# Minibinder mutants against prostamide/prostaglandin F synthase

The target was prostamide/prostaglandin F synthase from Salmo salar.

Target sequence: MAKIELKPVGTNLLKSVSGESVELQSLWRDKPVVLFFLRRFGCQVCRWTAAEISKLEPDLTAHGIALVGIGPEETGLKEFKEGGFFKGDLYIDEKKQCYKDLGFKRYTALSVVPAALGKKIREVTTKAKAQGIQGNFTGDLLQSGGMLIVAKGGEKVLLHFVQDSPGDYVPLEDISKALDISANVQAGERPQCNDDVCTR

Starting minibinder sequence: SYDFFEEFMEQMGREASENLFAQFIYEFLEELERNGINVSAKSIDELKDLFPDYSYENHRDEFEDDEEIDDFIDFMSEFMERLLQ

Here is the predicted structure of the unmutated complex.
């Protein structure tokens, strides 16, 4: 896992949906935070992933944990919000400085084309279509994303996930384990049934 | 066989997808040069002949099975020929 020093990255400025500037570190000042860094607001996989993460929102709230999404540009923000894909607060890293500092690299075409035409994307796209989730190709197509989970006050990094390919995401149980909480949600992939009923 | 690739191009837009695929091909050729291959001394057919082994060595894990990567190889090889003519 990459070594992350929170103080340098914490001073980076984000833009709120109301247009106000806030420091990234203000998001973990008073409580732990799950920070989902999107590739693009129009990305079908990102929208699917955002909806999956949002299944944790009731349990996160019950444990006093914030849920936040960060995009690399304002393109598609309005449509993303209107689609209801994400239950947490949204911000924009207009300079992409958080992305750079956290190791969310830009893909090369040599790496992204096979990934975009490959099995991981086909699998997630199938799930997204089944749920009526659509996307588009607006925005920076080569930007990668990830996830950062930070303890209250920035005392330590609980999880730092860097996408290796466009179809990668953090399973919900890994988020729960990083936060040391129990969650009453069904993972995006169907769990094995332990009896006649497939429930949470 | 080509249905997923054609759908991708339709959704992305033909000009944008062709620009992305062209960038992929140019980066492939640059990788060949980094590996000691004199690209300027080779014909289009010779460059196409190098693509399957490169793809298997570097991209096999992106695909479910050999049929999928072979379809990818065939699709991108046809594009490479049109691009480099």
């Amino acid at each position: 896992m990459a070594k992350i020093e929170l103080k340098p990255v914490g001073t980076n400025l984000l833009k709120s949906v109301s247009g106000e500037s806030v420091e990234l570190q203000s998001l973990w000042r008073d409580k732990p935070v799950v920070l989902f860094f999107l590739r693009r607001f129009g990305c079908q996989v990102c929208r699917w992933t955002a909806a999956e993460i949002s299944k944790l929102e009731p349990d996160l709230t019950a444990h006093g944990i914030a849920l936040v999404g960060i995009g690399p540009e304002e393109t598609g923000l309005k449509e993303f919000k209107e689609g209801g894909f994400f239950k947490g607060d949204l911000y924009i890293d207009e300079k992409k400085q958080c992305y750079k500092d956290l190791g969310f690299k830009r893909y090369t075409a040599l790496s992204v084309v096979p990934a975009a035409l490959g099995k991981k994307i086909r699998e997630v796209t199938t799930k997204a279509k089944a749920q009526g989730i659509q996307g588009n190709f607006t925005g920076d197509l080569l930007q990668s994303g990830g996830m950062l989970i930070v303890a209250k006050g920035g005392e330590k990094v609980l999880l730092h996930f860097v996408q290796d390919s466009p179809g990668d995401y953090v399973p919900l149980e890994d988020i729960s384990k990083a936060l040391d909480i129990s969650a009453n949600v069904q993972a995006g992939e169907r769990p094995q049934c332990n009896d006649d009923v497939c429930t949470r | 066989s080509y249905d997923f690739f054609e759908e991708f191009m339709e959704q992305m837009g033909r000009e944008a997808s062709e620009n992305l695929f062209a960038q992929f091909i140019y980066e492939f050729l640059e990788e060949l040069e980094r590996n000691g291959i004199n690209v300027s001394a080779k014909s289009i057919d010779e460059l196409k002949d190098l693509f399957p082994d490169y793809s298997y060595e570097n991209h096999r894990d992106e695909f479910e099975d050999d049929e999928e990567i072979d379809d990818f190889i065939d699709f991108m090889s046809e594009f490479m020929e049109r691009l480099l003519q």

All structures and binding outcomes described here were computed, and none was measured.

## Contacts around target Val113 and Pro114

The first mutant carried L20M in binder helix 2, where the leucine had rested against target Val113. Computed binding fell far below that of the starting design. The mutant could not be placed reliably on the target, so any reason is an inference: a longer, more flexible methionine may have fitted poorly where branched leucine sat. Leu20 was kept.

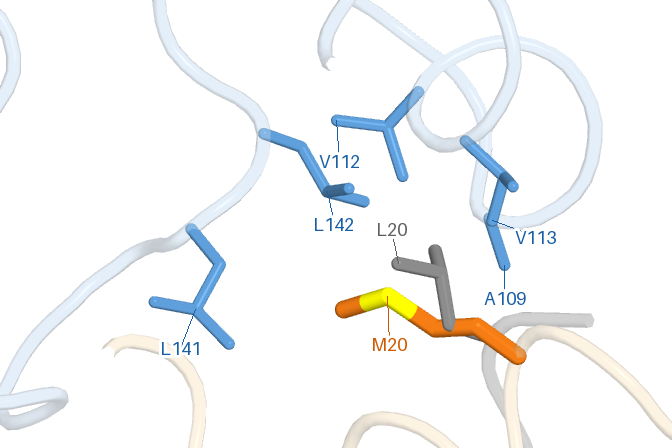
L20M with target Ala109, Val112, Val113, Leu141 and Leu142, showing the old side chain in gray, the new one in orange and the target residues in blue. In every panel, a dashed line is a polar contact in that particular model; only those that persist from model to model count as bonds in the text.

The next mutant combined M12G, E62N and R82K. Binder Met12 had touched target Phe137, while binder Glu62 had lain against target Pro114 and Ala115 and shared a backbone hydrogen bond with Lys119. Binder Arg82 had no consistent target partner. The result was a large predicted loss, and the set was dropped. No dependable complex emerged, and the effect could not be assigned to any one mutation.

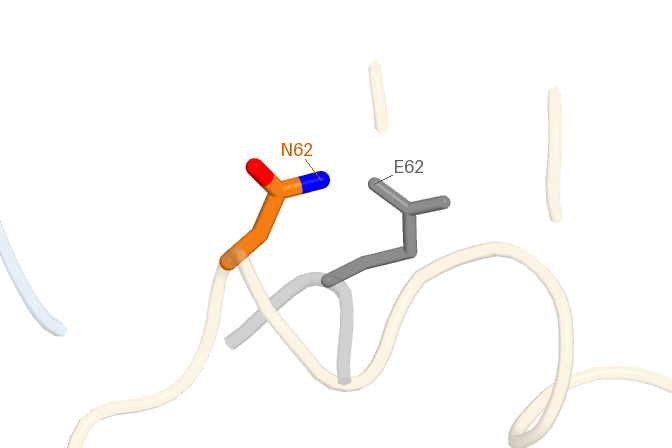
E62N, with the old binder superimposed on the new pose.

F5R, E68D and F72V were then made together. Binder Phe5 had contacted target Leu117, binder Glu68 had formed a salt bridge with target Arg122, and binder Phe72 had covered target Pro114 and Leu117. The calculation strongly disfavored the combination, leaving the starting sequence as the working design. The binder shifted: Arg5 and Asp68 found no steady partners, and Val72 met target Leu110, Val113 and Pro114. Binder Glu7 switched its salt bridge from target Lys129 to Arg122, and binder Phe8 left target Phe137. Removing aromatic bulk around target Leu117 may have unseated the helices.

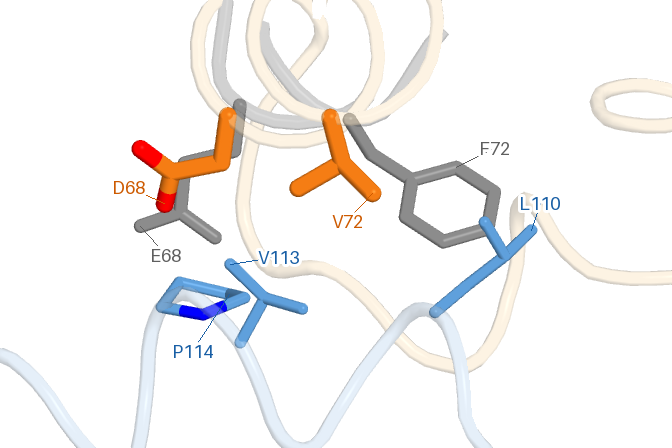
F72V and E68D with target Leu110, Val113 and Pro114, the old binder overlaid on the new pose.

## Binder helix 1

M12W placed a large indole ring where methionine had touched target Phe137. Predicted binding was essentially unchanged, and the mutation was not adopted. The tryptophan reached target Arg40 and Leu141, and binder Gln11 gained a hydrogen bond to target Gln44. However, binder Phe4, Phe8 and Glu27 lost their packing against target Leu117, Phe137 and Leu110, respectively, which may have offset the gains.

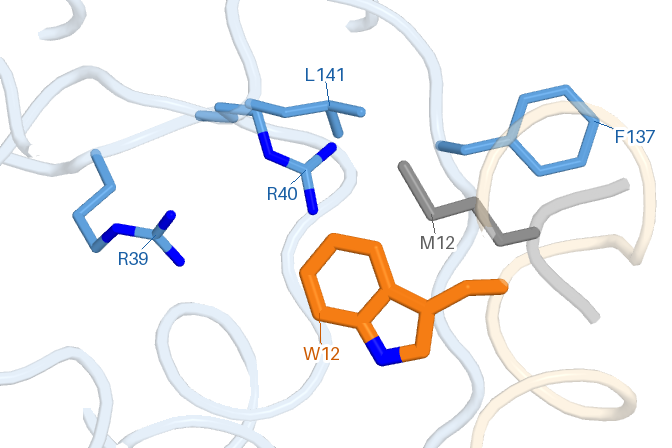
M12W with target Arg39, Arg40, Phe137 and Leu141.

F5V shortened a side chain that had leaned on target Leu117. This mutant was predicted to bind better and became the working design. Valine only grazed Leu117, but binder Glu27 now met target Thr108, and binder Glu31 met target Leu110. Binder Phe4, Asp61 and Phe63 gave up contacts with target Arg122, Lys119 and Gly118, respectively. A smaller nonpolar residue may have let helix 2 settle closer to the target.

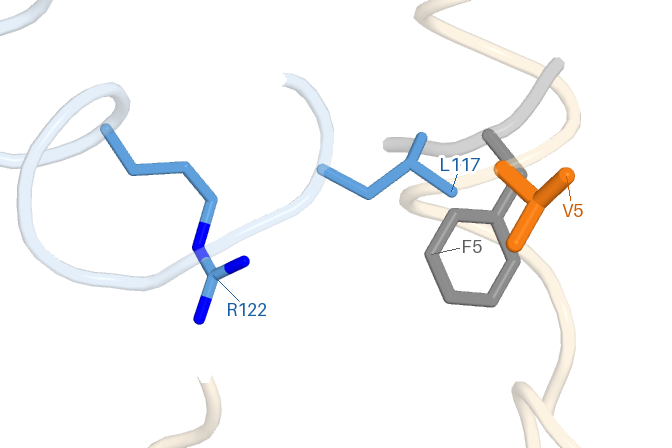
F5V with target Leu117 and Arg122.

## Aromatic side chains near target Leu110 and Pro114

F63Y added a hydroxyl to a binder loop residue whose ring lay against target Pro114. Predicted binding was far weaker than for the working design, and Phe63 stayed. The calculation gave no trustworthy arrangement of the two proteins. The hydroxyl may have lacked room or a hydrogen-bond partner in these nonpolar surroundings.

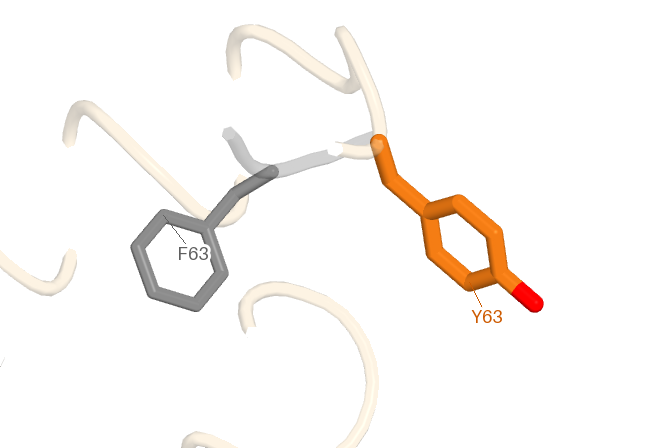
F63Y, with the old binder overlaid on the new pose.

In helix 2, F28I replaced a ring that only brushed target Leu110. Computed binding went down sharply, so the mutation was discarded. No reliable binding mode remained, a result that so slight a contact did not explain. The ring may instead have supported the binder's own helical core.

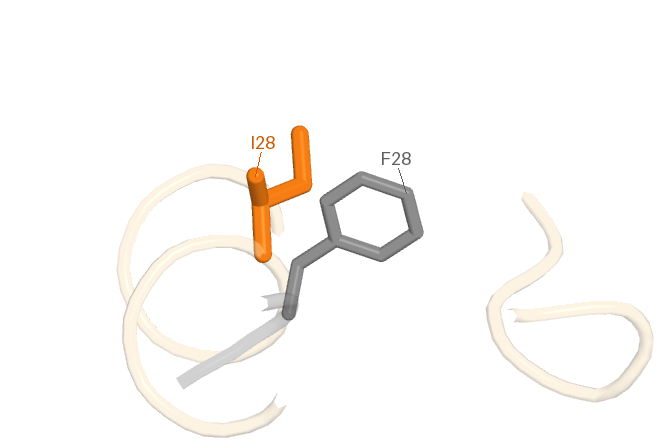
F28I, with the old binder aligned to the new pose.

Y54V exchanged the helix 3 tyrosine that sat against target Leu110 for valine. It brought a large predicted loss and was not retained. The binder's position became uncertain. Valine was plausibly too short to reach Leu110, and its beta-branched shape is also generally less suited to helices.

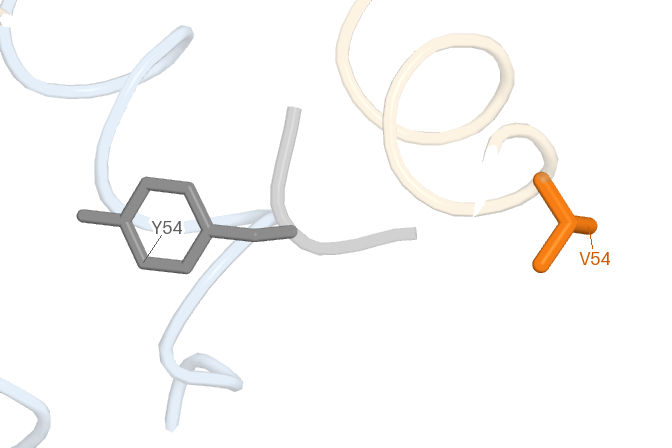
Y54V, with the old binder superimposed on the new pose.

## The target-facing sides of helices 1 to 3

E7D was next combined with M12G and E62N. Binder Glu7 had formed a salt bridge with target Lys129, and binder Met12 and Glu62 still had their original partners, target Phe137 for the former and Pro114, Ala115 and Lys119 for the latter. The calculation slightly favored this mutant, and all three mutations joined F5V in the working design. Binder Asp7 had no lasting contact, and Gly12 scarcely reached target Phe137. Binder Asn62 kept the packing on target Pro114 and the backbone bond to Lys119. These reduced contacts did not account for the gain. Because M12G and E62N were tolerated here, their earlier predicted loss probably depended on R82K or on the residues at binder positions 5 and 7.

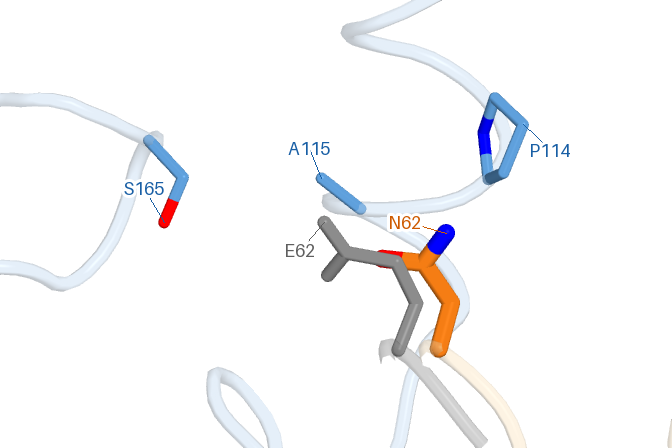
E62N with target Pro114, Ala115 and Ser165.

F24I altered the helix 2 residue that spanned target Ala109, Leu110, Val113 and Pro114. The mutant was predicted to bind far worse, and Phe24 remained. Although no credible complex was available to inspect, isoleucine probably could not cover this nonpolar patch as a broad, flat ring did.

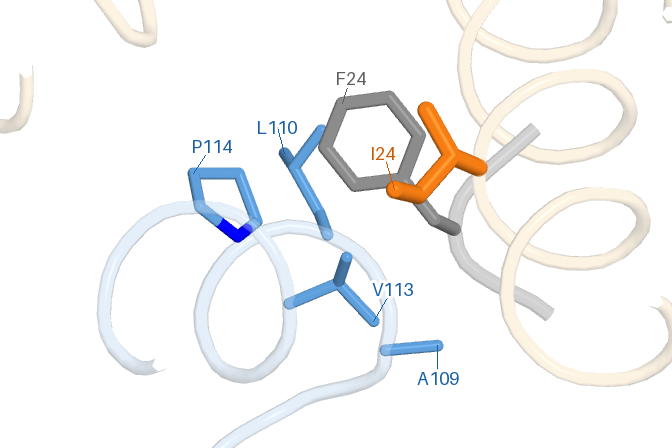
F24I with target Ala109, Leu110, Val113 and Pro114.

Q11E introduced a negative charge where glutamine had lightly touched target Gln44, Gly135 and Asn136. Computed binding stayed about level, and Gln11 was kept. The glutamate formed hydrogen bonds with target Gln44 and the backbone of Gly135, while binder Glu31 lost contact with target Leu110. The cost of stripping water from a carboxylate may have cancelled the benefit of the new bonds.

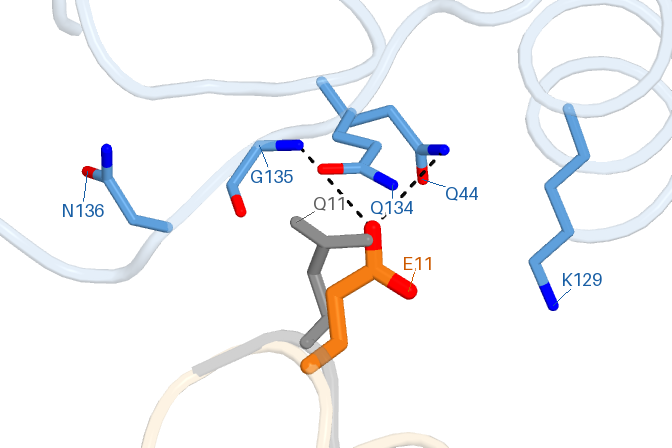
Q11E with target Gln44, Lys129, Gln134, Gly135 and Asn136.

V5I added one carbon to the valine that had just reached target Leu117. A slight predicted gain followed, and Ile5 entered the working design. Isoleucine packed against Leu117 more fully. Taken with F5V, this suggested that a medium-sized aliphatic residue suited the site, being long enough to make contact without the bulk of phenylalanine.

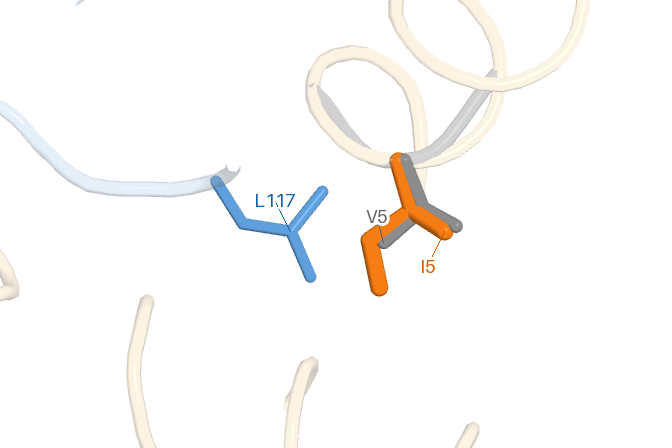
V5I with target Leu117.

## Contacts along target Leu110 to Arg122

E68D, now made alone, shortened the helix 4 side chain that paired with target Arg122. The calculation showed little preference, so Glu68 stayed. Aspartate preserved the salt bridge. Elsewhere, binder His59 gained a hydrogen bond to the backbone of target Leu110, and binder Gln11 lost packing against target Gly135 and Phe137. Either acid length seemed adequate, implying that E68D by itself had not caused the predicted loss seen with F5R and F72V.

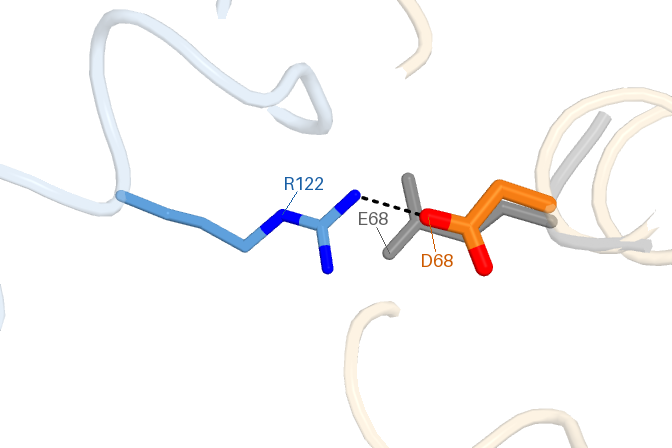
E68D with target Arg122.

N62G removed a side chain that touched target Pro114, at the position whose backbone bonded to target Lys119. Predicted binding hardly moved, and the working design kept Asn62. Glycine lost the Pro114 contact, and binder Gln11 came away from target Gly135, but the backbone hydrogen bond persisted. That bond needs no side chain, which probably explained the tolerance.

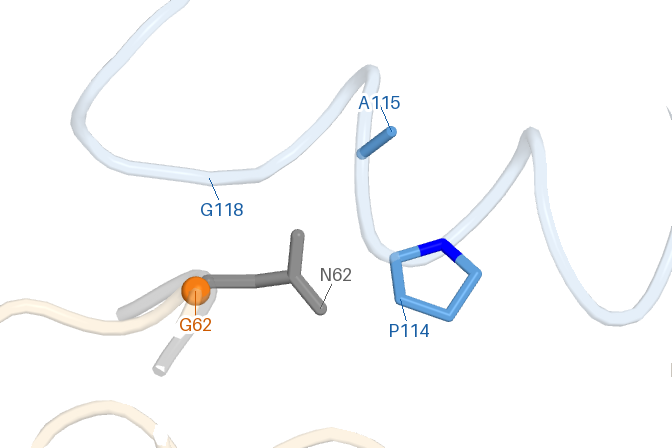
N62G with target Pro114, Ala115 and Gly118.

Another mutant carried F8M, Q11N and N62F. Binder Phe8 had nestled among target Ala116, Leu117 and Phe137. In this working design, Gln11 hydrogen-bonded to target Gln44 and lay against Gly135 and Phe137, while binder Asn62 engaged target Pro114 and Lys119. Predicted binding was weaker, and the set was rejected. Binder Met8 retained the same partners, and Phe62 added target Ala115, but the shorter Asn11 only skimmed target Gly135 and Asn136. Binder Ala16 and Tyr54 lost their contacts with target Phe137 and Leu110, although binder Glu27, His59 and Phe72 gained others. Looser packing on the target loop around Phe137 may have contributed, but no mutation was tested separately.

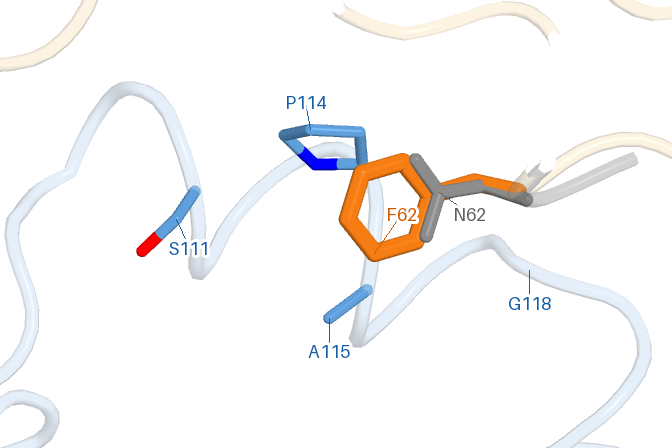
N62F with target Ser111, Pro114, Ala115 and Gly118.

F4Q, F8I and Y54E together replaced three binder aromatics. Phe4 had touched target Leu117, Phe8 had contacted target Ala116, Leu117 and Phe137, and Tyr54 had met target Leu110. Computed binding dropped steeply, and the working design was unchanged. No well-defined complex was obtained. Polar glutamine and charged glutamate would be poor partners for the target's leucines, though their effects could not be separated from that of F8I.

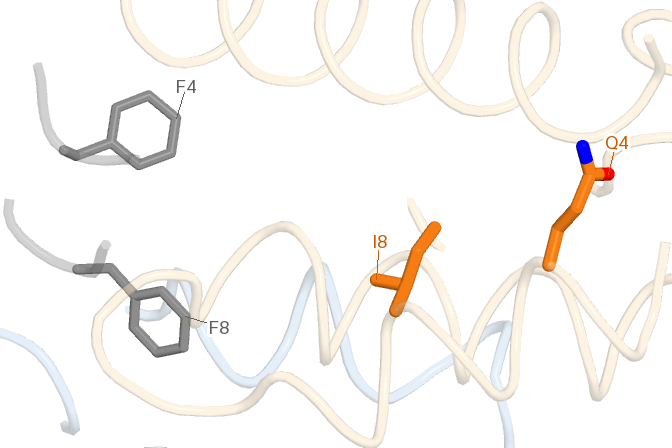
F8I and F4Q, with the old binder overlaid on the new pose.

## The whole interface

The highest-ranked design differed from the start by F5I, E7D, M12G and E62N. It was predicted to bind far better than the starting design, and its interface was modelled with confidence.

Final minibinder sequence: SYDFIEDFMEQGGREASENLFAQFIYEFLEELERNGINVSAKSIDELKDLFPDYSYENHRDNFEDDEEIDDFIDFMSEFMERLLQ

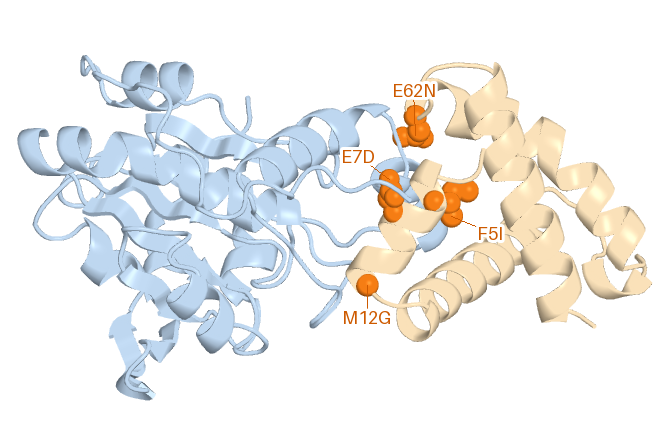
The final complex, with the target in pale blue, the binder in pale orange and the side chains that differ from the start as orange spheres.

The predictions favored a binder that covered the nonpolar helical surface formed by target Ala109, Leu110, Val113, Pro114 and Leu117. On the binder, they preferred leucine at position 20, phenylalanine at 24, 28 and 63, and tyrosine at 54. The rings of binder Phe4, Phe8, Phe21 and Phe72 completed this cover, although none was varied alone. Binder position 5 did best with a medium-sized aliphatic side chain, isoleucine.

Around this core, the favored design held hydrogen bonds from binder Glu27 to the backbone of target Ala109 and Leu110, and from binder Gln11 to target Gln44. The polar sites that were varied singly were more forgiving. Binder position 11 accepted glutamine or glutamate, position 68 accepted either acid opposite target Arg122, and position 62 kept its backbone bond to target Lys119 even as glycine. The salt bridge to target Lys129 appeared dispensable, and extra bulk at binder position 12 brought no predicted gain. The calculation disfavored replacing the rings at binder positions 24, 28 and 54 with smaller branched residues, and it penalized even the conservative changes L20M and F63Y.